Tuning a minibinder against Deferribacter YbeY

The starting design was a helical minibinder of 79 residues, lying across helices, strands and loops of the endoribonuclease YbeY from Deferribacter. Every structure and effect described here came from computational prediction, not measurement.

Target sequence: MSNKIKLNILINKKNPVQVSDDFFYKVSELVFEQINYPLSEAEISLLLTNSEEIKILNKNFRDKDYPTDVLSFPMNDECLEDSILGDIVINLDKVEEYSKENDIPYERELAFLYIHGLLHLLGYDHEINEEEEKIMFDLQEDILKKAINQGVCG

Starting design: MSRRERREAFRTRFLNLLRIMPDPGLIFRLAVKEAIEEGDREAMEFVREVYEILRERPELQDWFVEKVMDRLERKLEEL

Modelled complex:
């Protein structure tokens, strides 16, 4: 089966992150494989940031005045018409907090949030109803298991 | 709200977000998406105009915002 997806990720690091850029490419490939991504290209913008910065975004675009763990801004509507997928914003403070509080490897939590954000760019939404919620979370778990099994994260 | 009022509100919000947000590329991408979804030629032209003024800034020297602005140009040609 074809595996020639030309993936480009613009990674903007506002805070230090404890993985190489290749980490996000490997996780993205697992997501695309799992959902049978239909296009030959994908463009993603990734902002790795902190609680203060993501809170500004969450307030201005979600009307929620608190820091969240991940935000997604898809460029496509209901269909994947364009390889320009959109923006993922990850709060690295929350990655570190959750990792410490739950004794979960840093890289595993980071992969989880990135998978969550990318599935949103691909049109999955866990806030529509219970059935859509289950579909998305099952995908997230399956992909995360593959990432762990392949040694992408711990 | 009148068309004039909506146009001024869009412009004011867009410019304010550019001023306060640390990633102007993200703001351009979101403004392009909104303008295209609304089918608002005047909003699209305004976003293009602001981009042309600001594009030499280092934080806008990236391939991703350029692809999004190319999408805007294509949509303008369709209108």
């Amino acid at each position: 089966m074809s595996n020639k997806i030309k993936l480009n990720i613009l990674i903007n690091k506002k805070n230090p992150v404890q993985v190489s850029d290749d980490f996000f490419y490997k996780v993205s490939e697992l997501v695309f494989e799992q959902i049978n991504y239909p296009l030959s290209e994908a463009e993603i913008s990734l902002l790795l940031t902190n609680s203060e910065e993501i809170k500004i975004l969450n307030k201005n675009f979600r009307d929620k005045d608190y820091p969240t763990d991940v935000l997604s801004f898809p460029m496509n509507d209901e269909c994947l018409e364009d390889s320009i997928l959109g923006d993922i914003v990850i709060n690295l403070d929350k990655v570190e907090e959750y990792s410490k509080e739950n004794d979960i490897p840093y890289e595993r939590e980071l992969a989880f949030l990135y998978i969550h954000g990318l599935l949103h760019l691909l049109g999955y939404d866990h806030e529509i109803n219970e059935e859509e919620e289950k579909i998305m979370f099952d995908l997230q778990e399956d992909i995360l298991k593959k990432a762990i099994n392949q040694g992408v994260c711990g | 709200m009148s068309r004039r009022e909506r146009r001024e509100a869009f412009r004011t919000r867009f410019l304010n977000l550019l001023r306060i947000m640390p990633d102007p590329g993200l703001i351009f991408r979101l403004a392009v998406k909104e303008a295209i979804e609304e089918g608002d030629r005047e909003a699209m032209e305004f976003v293009r105009e602001v981009y042309e003024i600001l594009r030499e800034r280092p934080e806008l020297q990236d391939w991703f915002v350029e692809k999004v602005m190319d999408r805007l140009e294509r949509k303008l040609e369709e209108l």

The binder's L17, M21, L26 and L30, spread over helix 1, helix 2 and the loop between them, covered a largely hydrophobic target patch including I56, L57, F61 and F73. Nearby, binder R29 formed a salt bridge with target D87. From helix 4, W63 and F64 rested on the target's strands around L10 and E43, while K33 of helix 2 and R71 of helix 4 hydrogen-bonded to the target backbone at P74 and M75. Each trial made one binder mutation in the running best, initially this design.

Trial 1, P22F, gave a much poorer predicted binder. In the loop after helix 1, the proline had touched target K14 and E53, with a backbone hydrogen bond to K14. The mutant could not be placed confidently on the target. Proline restricts the backbone, so a bulky phenylalanine may have disturbed the loop's shape.

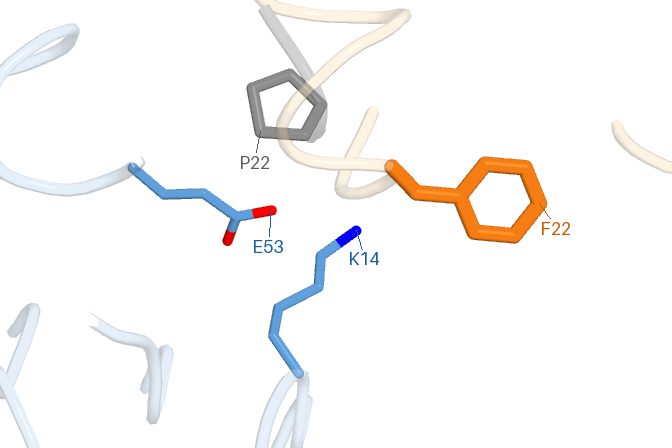
P22F beside target K14 and E53, with the old side chain in gray, the new one in orange and target residues in blue. Dashes in these pictures mark polar contacts in a single prediction; the text counts only contacts that most of the models share.

Trial 2, K33R in helix 2, was favored by the calculation and became the running best. Arginine kept the lysine's contacts with target P74 and M75, including the backbone hydrogen bond, and also reached F73. Its broad, flat end may have covered this surface better, despite approaching the like-charged target R62. Elsewhere, binder R13 gained contact with target N60, while P22 lost its hydrogen bond and the contacts with target I9 and L10 thinned.

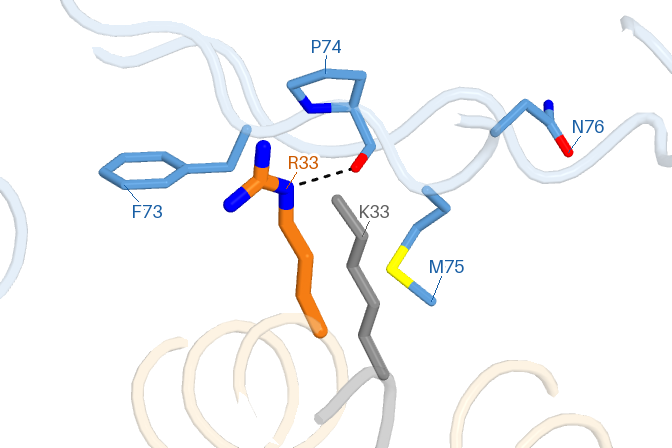
K33R with target F73, P74, M75 and N76.

In trial 3, F64Y in helix 4 made a poorer predicted binder. Tyrosine retained the phenylalanine's contacts with target E43, I44, S45, I84 and G86, and added both L10 and a hydrogen bond to the G86 backbone. The extra contacts did not pay off, perhaps because the hydroxyl crowded the site or was costly to remove from water.

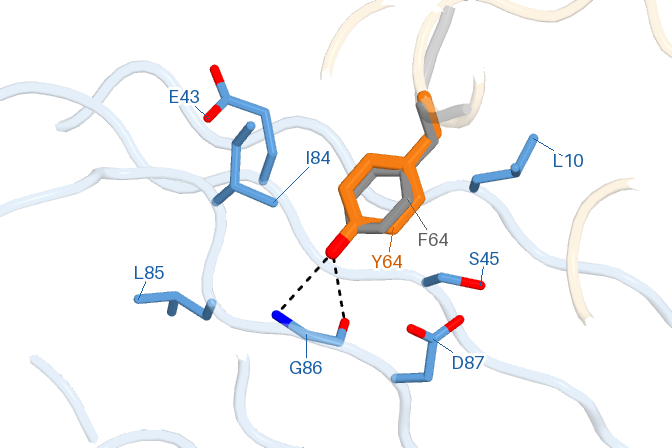
F64Y among target L10, E43, S45, I84 and G86.

The calculation disfavored D62N in trial 4. The aspartate, in the loop before helix 4, had only grazed target L10, whereas asparagine packed against it, as did binder F64. However, binder R13 lost target N60, and R33 drew away from target F73 and R62. These distant changes may have outweighed the local gain.

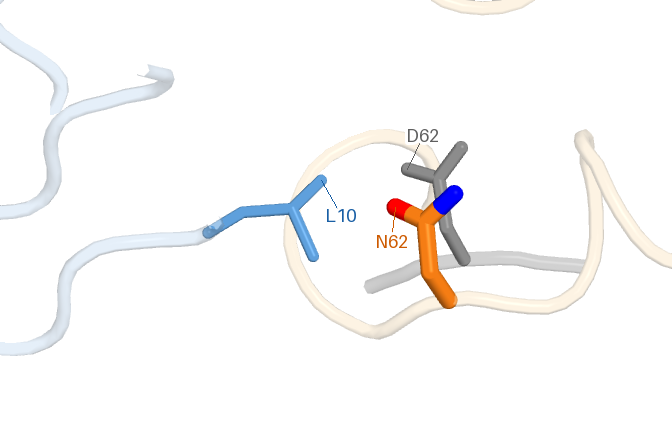
D62N beside target L10.

Trial 5, A31H in helix 2, produced a far poorer predicted binder. Alanine had been at the fringe of target F61, and histidine found no stable target contact. The binder shifted, separating R33 from target P74 and breaking a salt bridge between binder R71 and target D82. There was probably too little room here for a ring.

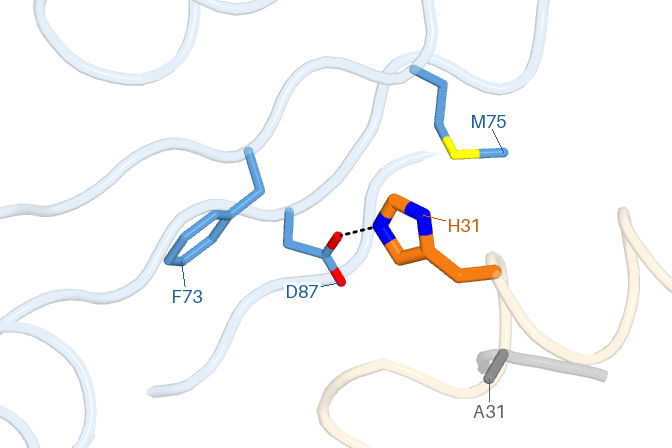
A31H with target F73, M75 and D87, the old binder laid onto the new pose.

I27M, also in helix 2, was disfavored in trial 6. Isoleucine had lightly brushed target L57, while the longer methionine reached F61. New contacts formed elsewhere, including a salt bridge from binder K75 to target E81, but binder R13 and M21 lost target N60 and E53, respectively. The substitution may have unsettled the binder's seating along that target helix.

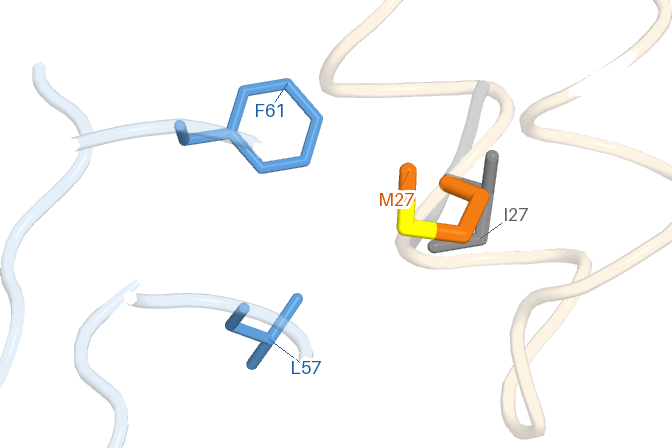
I27M with target L57 and F61.

Trial 7, E37R in helix 2, left predicted binding about the same and was not kept. The glutamate had no lasting partner on the target. Arginine hydrogen-bonded to the target's P74 backbone and formed a salt bridge with D77. Such pairs at an interface's edge compete with water, which could explain why they brought no clear benefit.

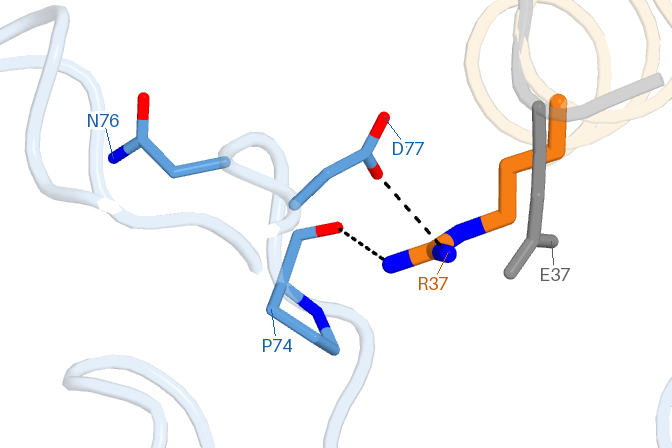
E37R with target P74, N76 and D77.

The calculation was essentially indifferent to D62Q in trial 8, so the aspartate stayed. Glutamine likewise only skimmed target L10, and binder K75 gained a salt bridge with target E81. Since glutamine is also neutral, loss of charge alone was unlikely to explain the earlier asparagine result.

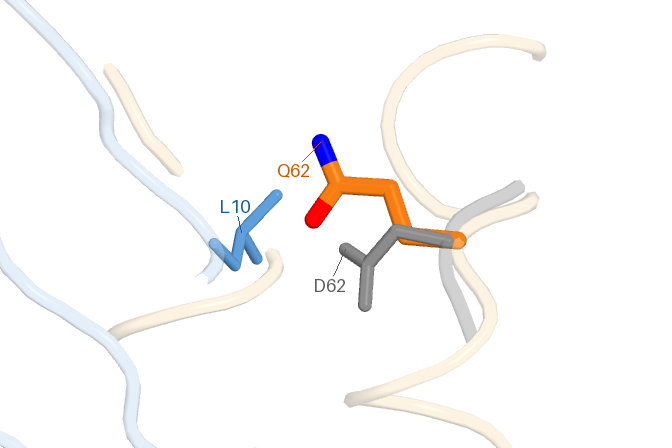
D62Q beside target L10.

A poorer predicted binder came from L30Y in trial 9. Both leucine and tyrosine packed against target F61 and F73 from helix 2. Neighboring binder L26 and I27 gained contacts with these rings, but R13, M21 and D23 lost target N60, E53 and N12, respectively. The larger side chain seemed to fit only at the expense of the surrounding interface.

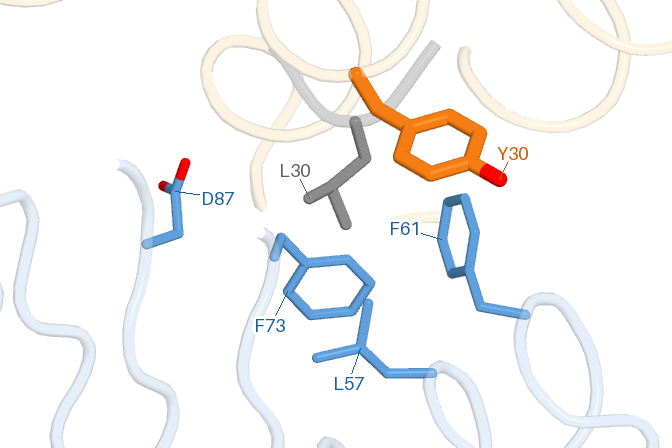
L30Y with target L57, F61, F73 and D87.

In trial 10, W63F in helix 4 was disfavored by the calculation. Tryptophan had spanned target N8, L10 and E43. Phenylalanine kept E43 and picked up I84 but gave up the other two, while binder F64 traded target G86 for L10. The smaller ring apparently could not cover the strands as tryptophan had.

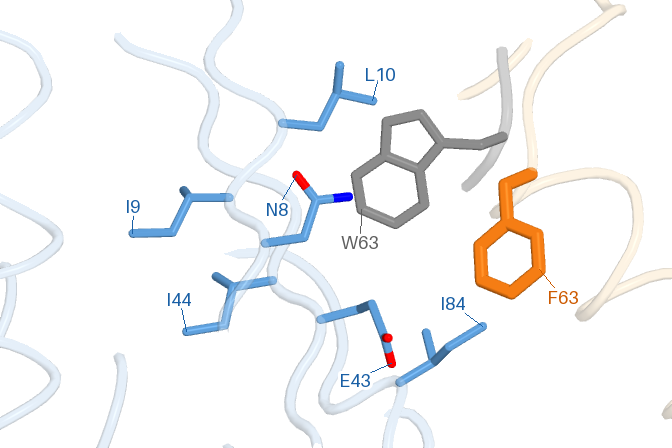
W63F with target N8, L10, E43 and I84.

Trial 11, R71E in helix 4, yielded a much poorer predicted binder. Arginine had packed against target M75 and D82, hydrogen-bonded to N76 and the M75 backbone, and formed a salt bridge with D82. Glutamate lost all of these and set a negative charge near D82. Missing hydrogen bonds and repulsion plausibly both contributed.

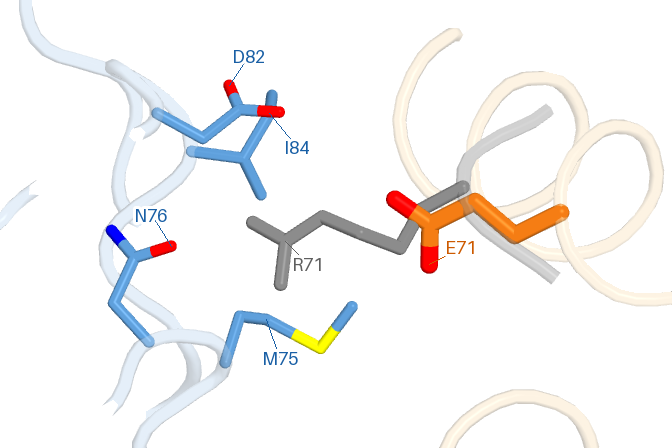
R71E with target M75, N76, D82 and I84.

The calculation disfavored L26M in trial 12. At this helix 2 position, methionine touched target L57 and D87 just as leucine had, but binder R13 and M21 lost target N60 and E53. Leucine's branched shape may have held this region more steadily than a flexible methionine could.

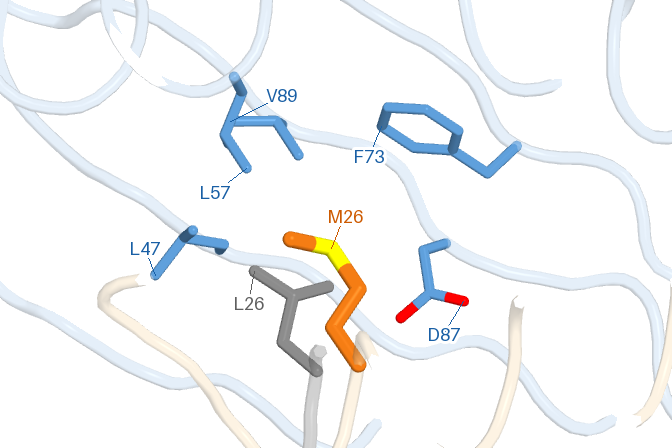
L26M with target L47, L57, F73 and D87.

With L17I in helix 1, trial 13 gave a poorer predicted binder. Both residues packed against target N60 and F61, and binder K75 even gained a salt bridge with target E81, so the contacts did not explain the result. One possibility was that isoleucine, which branches close to the backbone, suited the helix less well.

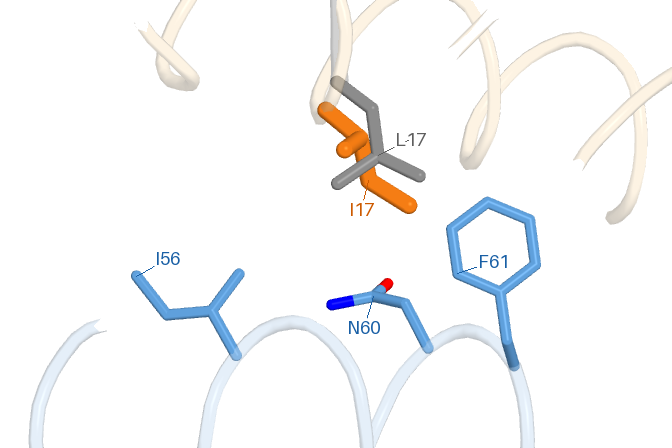
L17I with target I56, N60 and F61.

E34M, in trial 14, was strongly disfavored. The helix 2 glutamate had made only glancing contact with target F61. Methionine packed against that ring, and binder D62 settled against target L10. Nothing in these contacts accounted for so large a drop, though the glutamate's charge may have mattered within the positively charged stretches of the binder.

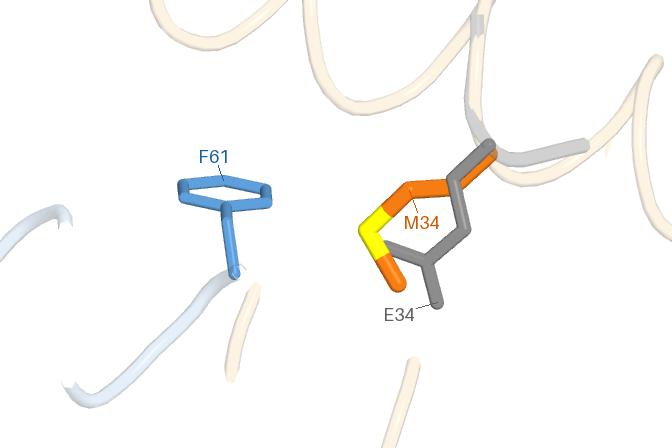
E34M beside target F61.

In trial 15, F64H was neither a better nor a poorer predicted binder, and phenylalanine was retained. Histidine kept target I44, gained L10 and hydrogen-bonded to S45, but left E43, I84 and G86. Elsewhere, binder R71 exchanged its hydrogen bond to target M75 for a salt bridge with D77, among other shifts. Gains and losses seemingly balanced. Tolerance of this polar ring suggested that tyrosine's problem had been size or hydroxyl placement more than polarity itself.

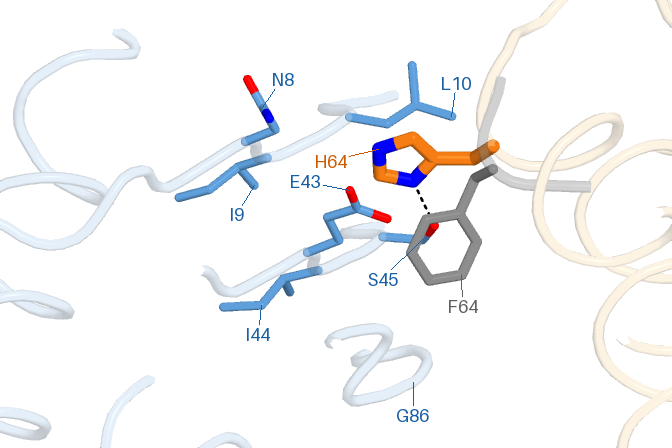
F64H with target L10, E43, I44, S45 and G86.

Trial 16 applied P22F to the running best carrying K33R, and the calculation heavily disfavored it. Proline had still rested against target K14 and E53, and the mutant again lacked a reliable placement. Because the hydrogen bond to K14 was already absent, proline's shape looked like the more important feature.

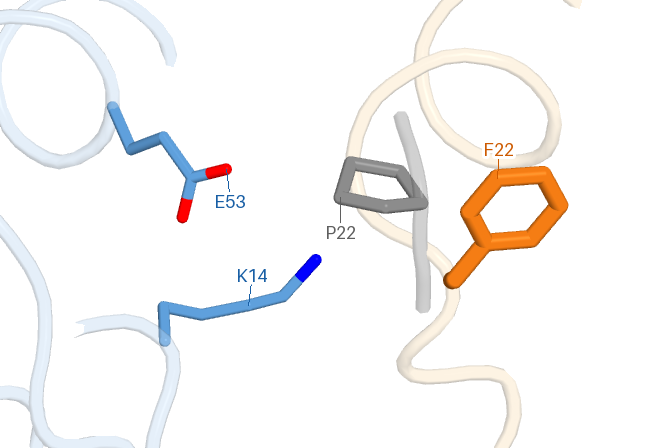
P22F with target K14 and E53.

R71K, in trial 17, made a better predicted binder and joined K33R in the running best. Lysine preserved the hydrogen bonds to target N76 and the M75 backbone, along with the D82 salt bridge, while its packing moved from M75 and D82 to M75 and I84. Binder K75 also paired with target E81. Taken with the glutamate result, this suggested that the site wanted a positive charge and that the slimmer lysine fitted better.

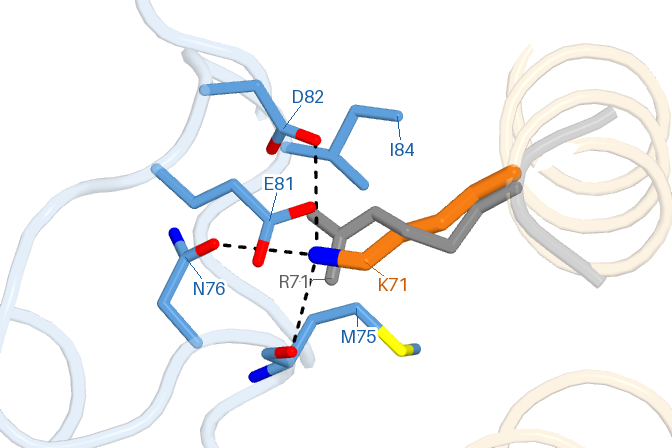
R71K with target M75, N76, E81, D82 and I84.

Trial 18 introduced F64Y into this new running best and gave a poorer predicted binder. As before, tyrosine kept the phenylalanine's partners and added target L10 and a hydrogen bond to the G86 backbone. The change at position 71 had evidently not made the hydroxyl any more welcome.

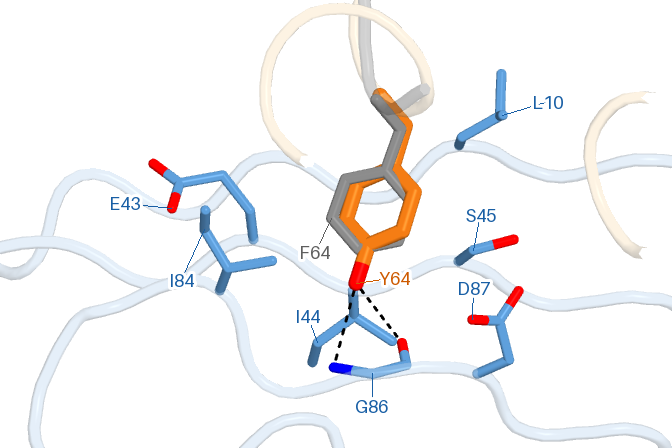
F64Y with target L10, E43, S45, I84 and G86.

In trial 19, the calculation disfavored D62N. Asparagine turned the aspartate's faint contact with target L10 into packing, and binder F64 also reached L10, while binder R13 lost target N60. Binder R33 held its contacts this time, leaving the R13 loss as the shared, though unproven, explanation.

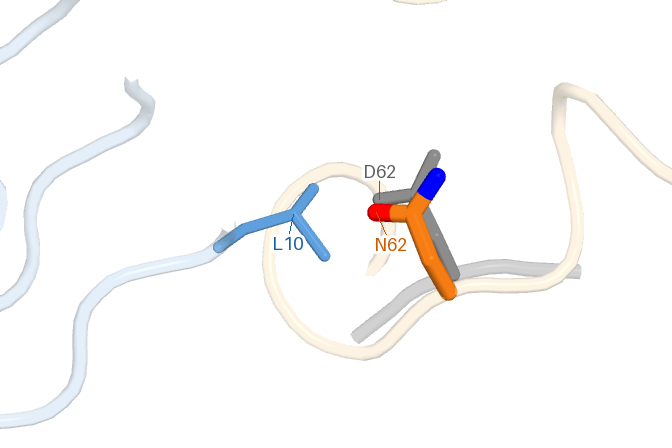
D62N beside target L10.

The best design overall carried K33R and R71K. It was a far better predicted binder than the starting design, and its interface was modelled with confidence.

Final design: MSRRERREAFRTRFLNLLRIMPDPGLIFRLAVREAIEEGDREAMEFVREVYEILRERPELQDWFVEKVMDKLERKLEEL

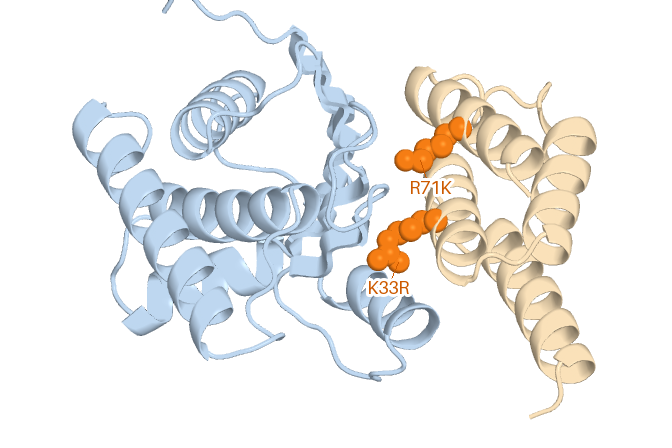
The whole final complex, with the target in pale blue, the binder in pale orange and the side chains that differ from the start as orange spheres.

Over the target's L57, F61 and F73 patch, the predictions favored leucines at binder positions 17, 26 and 30, with isoleucine at 27, a small alanine at 31 and proline in the loop at 22. On the target's strands, they favored a broad tryptophan at 63 and phenylalanine at 64, where histidine did about as well. Binder M21 and R29 also held contacts from start to finish, although neither was varied.

Along the target stretch from F73 to D82, the predictions favored positive side chains able to hydrogen-bond to the backbone: arginine at binder position 33 and lysine at 71. They argued against a negative charge facing target D82, bulky rings at binder positions 22 and 31, tyrosine at 30 or 64, asparagine at 62, and methionine at 26, 27 or 34. In these predictions, adding a contact was often not enough, and the gains came from charge-preserving mutations that kept existing hydrogen bonds at the mutated site while refining the packing around them.